Researcher: The target is a bAvd-like domain-containing protein from Clostridium sp. CAG:245_30_32: MPRTEKFNIGNEFKSVMYKTLENILYINKVEISKRMYYLNLIDALLSTQRVMLRLMVKNRWIDEKKFRVSMEMLYEIGKILGGLIKQYAKNNKK

The starting antibody Fv is: VH: EVQLVQSGAEVKKPGESLKISCKGSGYTFTDYYIHWVRQAPGQRLEWMGSIYPPRGTPAYNQKFKDRFVFSLDTSVSTAYLQISSLKAEDTAVYYCARDEFESMAYWGQGTTVTVSS VL: DIQMTQSPSSVSASVGDRVTITCSASQGFDEIFNWYQQKPGKAPKLLIYHDDDLQSGVPSRFSGSGSGTDFTLTISSLQPEDFATYYCQYGFGYDITFGGGTKLEIK

Where do they meet?

Modeller: On a helical surface rich in basic residues, including Arg50, Arg54, Lys58 and Arg68, with acidic spots at Glu64, Glu72 and Glu76 and nonpolar surface at Val57, Phe67 and Tyr75. Antibody residues are marked VH or VL, unmarked residues are the target's, and numbering is sequential along each chain. All structures and binding outcomes here are computed rather than measured.

Researcher: Is VH Arg55His predicted to improve on the starting design, our first reference?

Modeller: No, it is a step backward. VH Arg55, in CDR-H2, forms salt bridges with Glu72 and Glu76. The variant has no reliable pose, but a shorter, mostly neutral histidine probably cannot replace that pairing.

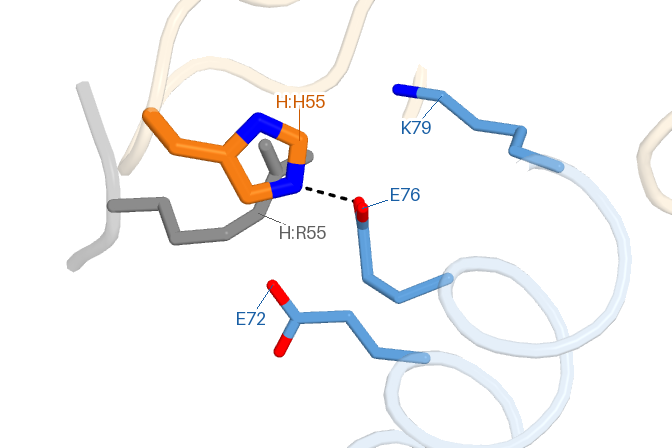
VH Arg55His near Glu72, Glu76 and Lys79, with the old side chain gray, the new one orange and target residues blue. Only one of the repeated predictions is pictured each time, with dashes for its possible hydrogen bonds; some don't hold up in repeat predictions, and the text doesn't count them.

Researcher: Does VH Asp31Ala/Glu102Thr with VL Asp30Glu retain less predicted affinity than the reference?

Modeller: Yes, it retains less. In the reference, the VH Asp31 backbone hydrogen-bonds to Arg68, VH Glu102 pairs with Arg54 and hydrogen-bonds to Tyr75, and VL Asp30 engages Ser47 and Arg50. The variant's placement is uncertain, and no single mutation can be blamed.

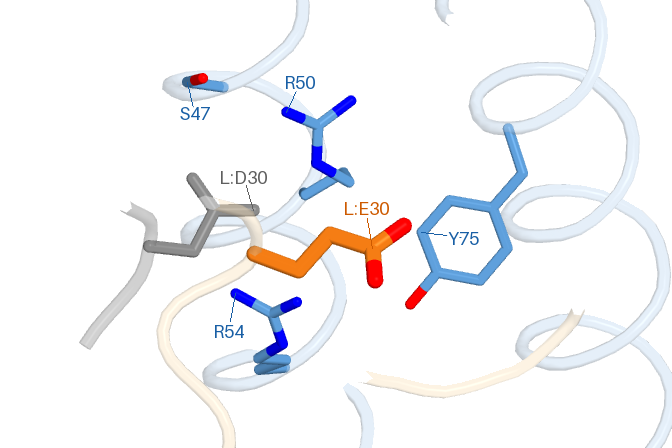
VL Asp30Glu, overlaid on the earlier pose, with Ser47, Arg50 and Arg54.

Researcher: Would VH Asp31Thr with VL Ile32Leu/Phe92Tyr be a stronger or weaker candidate?

Modeller: Weaker, the prediction suggests. VL Ile32 originally rests against Arg54, VL Phe92 against Tyr75, and VH Asp31 sits by Arg68. Altered shape or lost charge could matter, but there is no dependable pose to distinguish them.

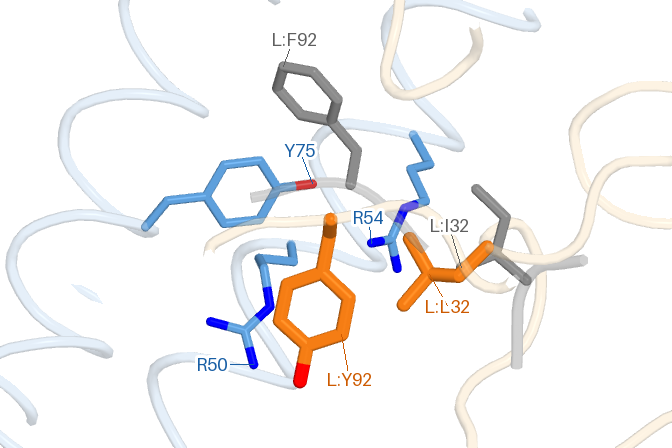
VL Ile32Leu/Phe92Tyr, overlaid on the earlier pose, with Arg50, Arg54 and Tyr75.

Researcher: Is VH Glu102Leu alone expected to be an improvement?

Modeller: No, a setback. This CDR-H3 glutamate lies against Arg54 and Phe67. The new contacts are unresolved, but leucine can supply neither the salt bridge to Arg54 nor the hydrogen bond to Tyr75, which likely explains the loss.

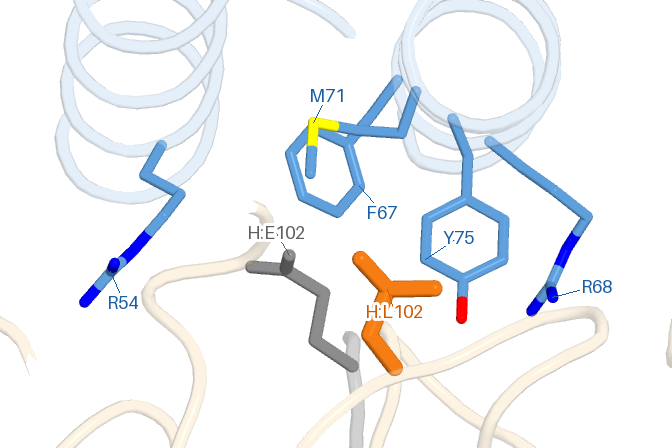
VH Glu102Leu with Arg54, Phe67 and Tyr75.

Researcher: Does VH Tyr52Thr retain less modelled affinity?

Modeller: Yes, less. The CDR-H2 tyrosine packs against Glu72. Threonine may be too short to cover that surface, though the variant cannot be placed with confidence.

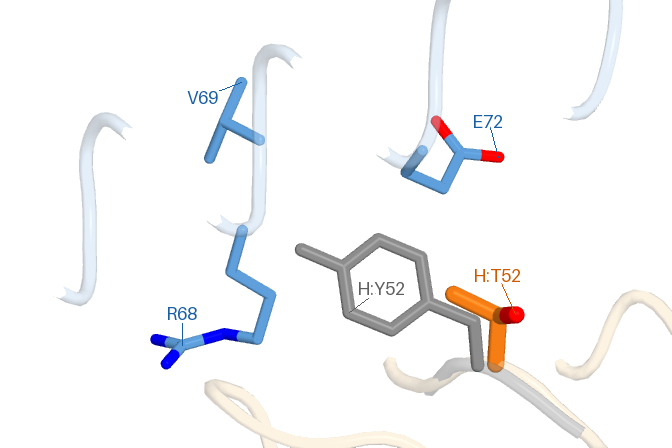
VH Tyr52Thr, overlaid on the earlier pose, with Arg68, Val69 and Glu72.

Researcher: Would VH Arg55Gly make a stronger or weaker binder?

Modeller: Weaker, by prediction, again without a trustworthy pose. Glycine removes the side chain that reaches Glu72 and Glu76. Together with histidine, this suggests that those acids favor a long, positive partner.

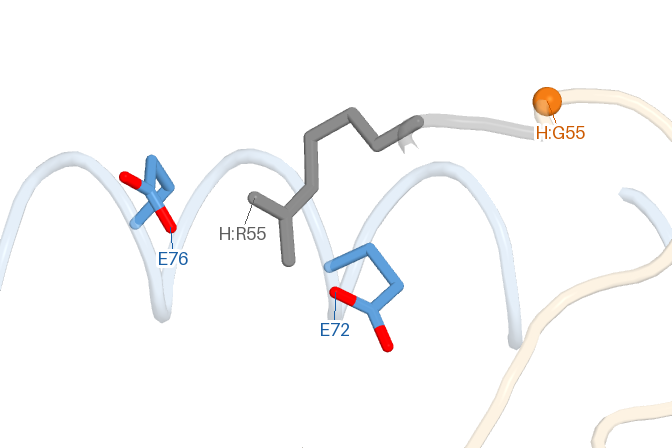
VH Arg55Gly with Glu72 and Glu76.

Researcher: Is VL Phe29Lys predicted to improve on the reference?

Modeller: Yes, and it becomes the new reference. Neither residue at this CDR-L1 position touches the target consistently in this round, and VH Glu102 stops packing against Arg54. These contacts do not explain the gain.

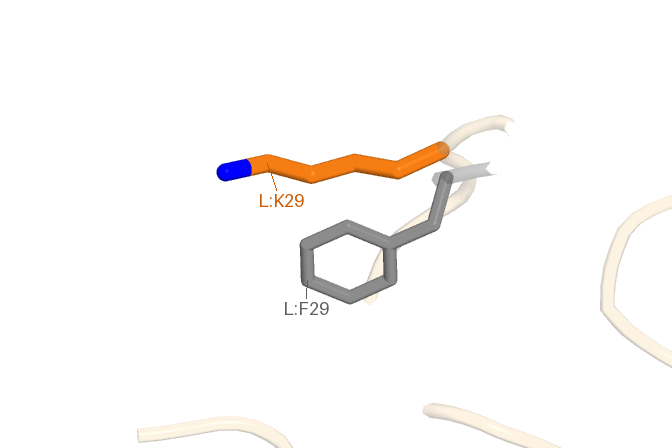
VL Phe29Lys, with no target residue close enough to draw.

Researcher: Does adding VH Phe101Leu leave less predicted affinity?

Modeller: No, it holds more, and the mutation is carried forward. Leucine keeps the CDR-H3 packing against Val57 and Glu64 and adds Phe67, so it may fit this patch better than the flat ring. Elsewhere, VH Asp31 gains a salt bridge with Arg68, while VH Arg55 shifts from packing against Glu72 toward pairing with Glu76.

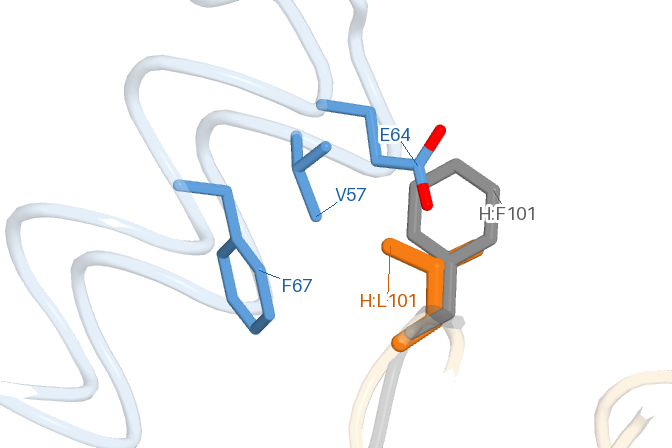
VH Phe101Leu with Val57, Glu64 and Phe67.

Researcher: Would VH Arg55Lys/Gly56Asn with VL Lys29Phe be stronger or weaker?

Modeller: Weaker, as modelled. VH Lys55 pairs with Glu72 but loses Glu76, and the other mutated positions make no stable target contact. That lost salt bridge may matter, but this round also undoes the favorable VL Phe29Lys, so the causes are entangled.

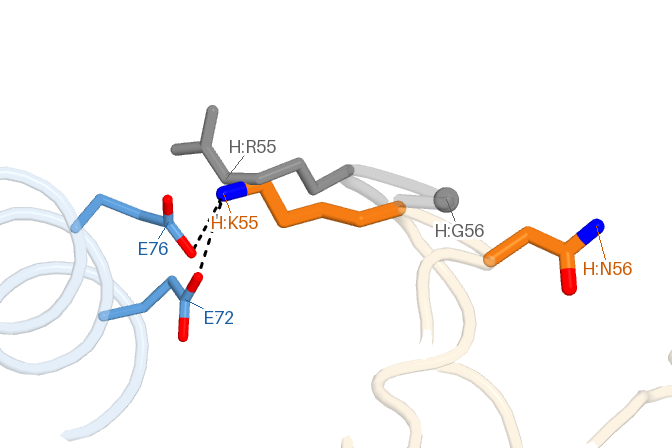
VH Arg55Lys/Gly56Asn with Glu72 and Glu76.

Researcher: Is VL Tyr94Lys a predicted improvement?

Modeller: No, a large step backward. The CDR-L3 tyrosine lies across Tyr75, Gly78 and Lys79 and hydrogen-bonds to the backbone of Gly78 and Lys79. Lysine keeps only the Tyr75 packing, and VH Glu102 also loses its hydrogen bond to Tyr75. The ring probably supports this whole edge of the interface.

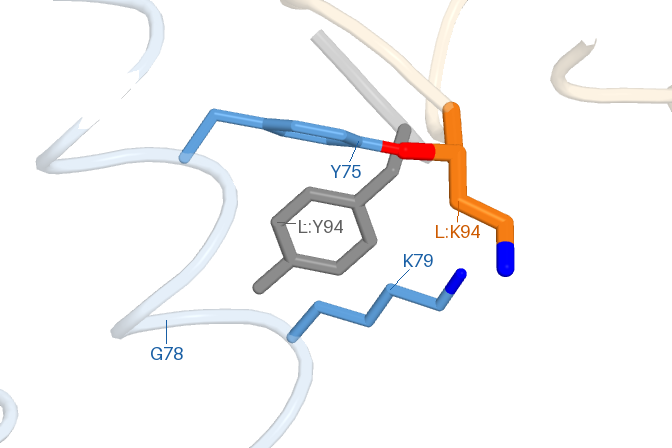
VL Tyr94Lys with Tyr75, Gly78 and Lys79.

Researcher: Does VH Gly56Ala retain less computed affinity?

Modeller: No, about the same, so the reference stands. Neither residue contacts the target steadily. Neighboring VH Arg55 trades its Glu76 salt bridge for packing against Glu72, apparently at little net cost.

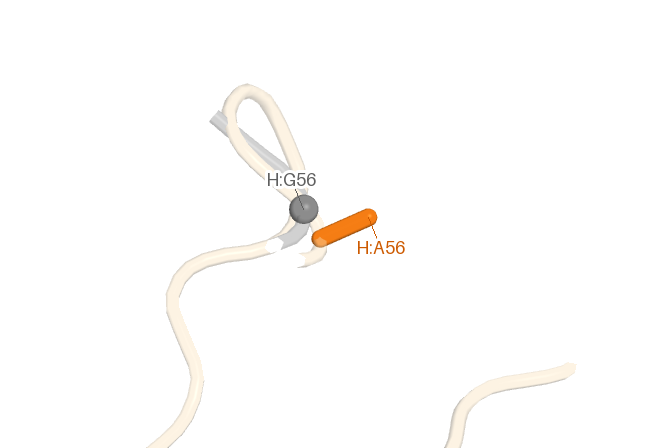
VH Gly56Ala, with no target residue near enough to show.

Researcher: Would VH Asp31Glu/Tyr33Thr/Glu100Gln be a stronger or weaker candidate?

Modeller: Stronger, the prediction suggests, and it becomes the reference. The longer VH Glu31 keeps Arg68 and adds a salt bridge with Lys65. VH Thr33 replaces ring packing against Glu72 and Tyr75 with a hydrogen bond to Glu72. VH Gln100 packs against and hydrogen-bonds to Glu64, which the old glutamate only grazes, plausibly easing repulsion between acids. The mutations arrive together, so none earns individual credit.

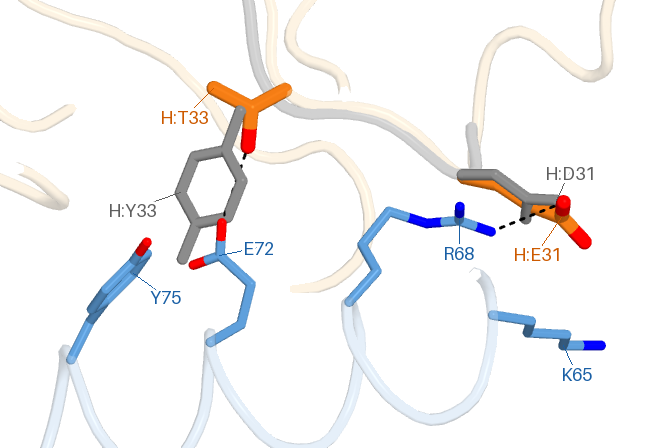
VH Asp31Glu/Tyr33Thr with Lys65, Arg68, Glu72 and Tyr75.

Researcher: Is VH Arg55Lys/Asp99Glu with VL Phe92Lys expected to improve on that?

Modeller: No, it is roughly equal and is not kept. VH Lys55 holds Glu76 but loses Glu72 and approaches Lys79. VH Glu99 comes near Glu72, where the aspartate has no lasting contact. VL Lys92 preserves packing against Arg50 and Tyr75 while placing positive charge beside Arg50. The contacts do not explain why these like charges are tolerated.

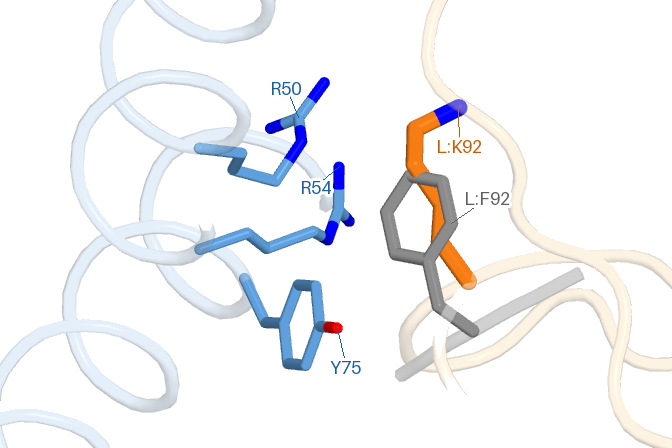
VL Phe92Lys with Arg50, Arg54 and Tyr75.

Researcher: Does VH Tyr32Asp retain less predicted affinity?

Modeller: Yes, it retains less. This CDR-H1 position still packs against Arg68, and its hydrogen bond becomes a salt bridge. However, VH Arg98 now sits near the like-charged Arg68, VH Arg55 loses Glu76, and VH Gln100 stops packing against Glu64. Those changes may outweigh the new pairing.

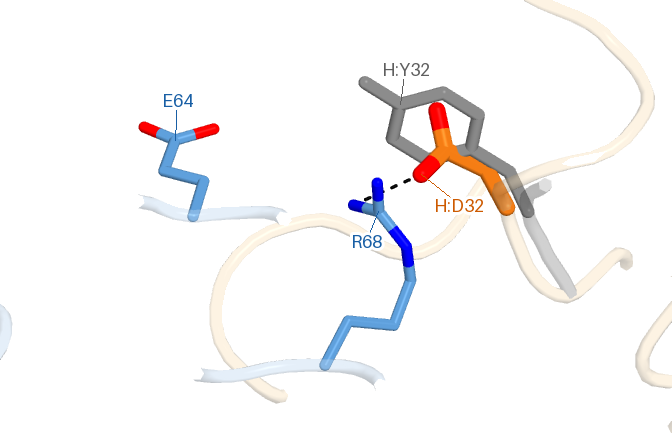
VH Tyr32Asp with Glu64 and Arg68.

Researcher: Would VL His50Trp be stronger or weaker?

Modeller: Neither; it is predicted to be equivalent, and the reference stays. Tryptophan extends the CDR-L2 packing from Arg54 to Val57 and Phe67 as well. That may be offset by VL Asp52 losing its salt bridge with Lys58 and VH Gln100 its packing against Glu64.

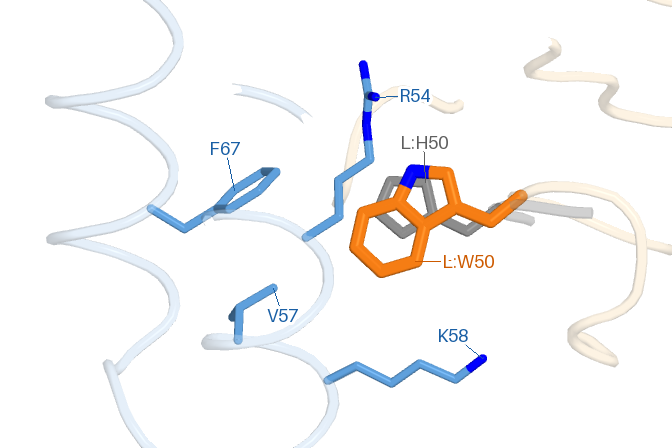
VL His50Trp with Arg54, Val57, Lys58 and Phe67.

Researcher: Which design is best overall?

Modeller: The one combining VH Asp31Glu/Tyr33Thr/Glu100Gln/Phe101Leu with VL Phe29Lys: VH: EVQLVQSGAEVKKPGESLKISCKGSGYTFTEYTIHWVRQAPGQRLEWMGSIYPPRGTPAYNQKFKDRFVFSLDTSVSTAYLQISSLKAEDTAVYYCARDQLESMAYWGQGTTVTVSS VL: DIQMTQSPSSVSASVGDRVTITCSASQGKDEIFNWYQQKPGKAPKLLIYHDDDLQSGVPSRFSGSGSGTDFTLTISSLQPEDFATYYCQYGFGYDITFGGGTKLEIK

Its predicted binding is far better than the starting design's, with moderate confidence in the interface. In this structure VL Lys29 forms a salt bridge with Asp43, a possible clue to its benefit.

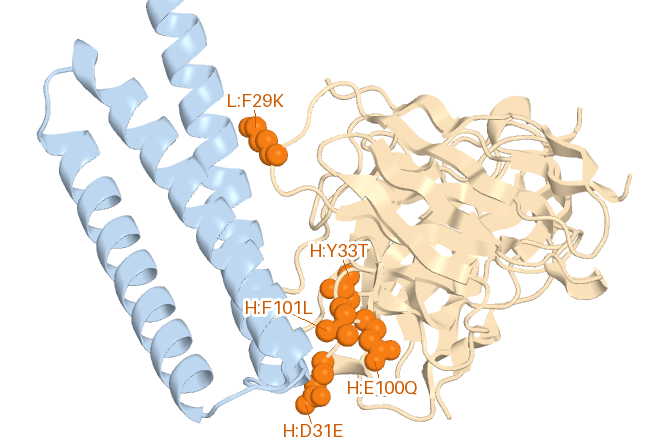
The final complex, with the target pale blue, the binder pale orange and side chains that differ from the start as orange spheres.

Researcher: What does this target want from a binder?

Modeller: The predictions favor locally matched charges. Acids face the basic residues: VH Glu102 at Arg54, VL Asp30 at Arg50 and Arg54, VH Glu31 at Lys65 and Arg68, and the unvaried VL Asp52 and VL Asp53 at Lys58. The target's acids suit VH Arg55 and VL Lys29, along with neutral hydrogen-bonding VH Thr33 and VH Gln100, which are supported only as a set with VH Glu31.

For packing, the predictions favor VH Leu101 against Val57 and Phe67, plus the rings of VH Tyr32, VH Tyr52 and especially VL Tyr94. They argue against replacing those tyrosines with small or charged residues, removing the charge of VH Arg55 or VH Glu102, or adding a contact at the expense of others.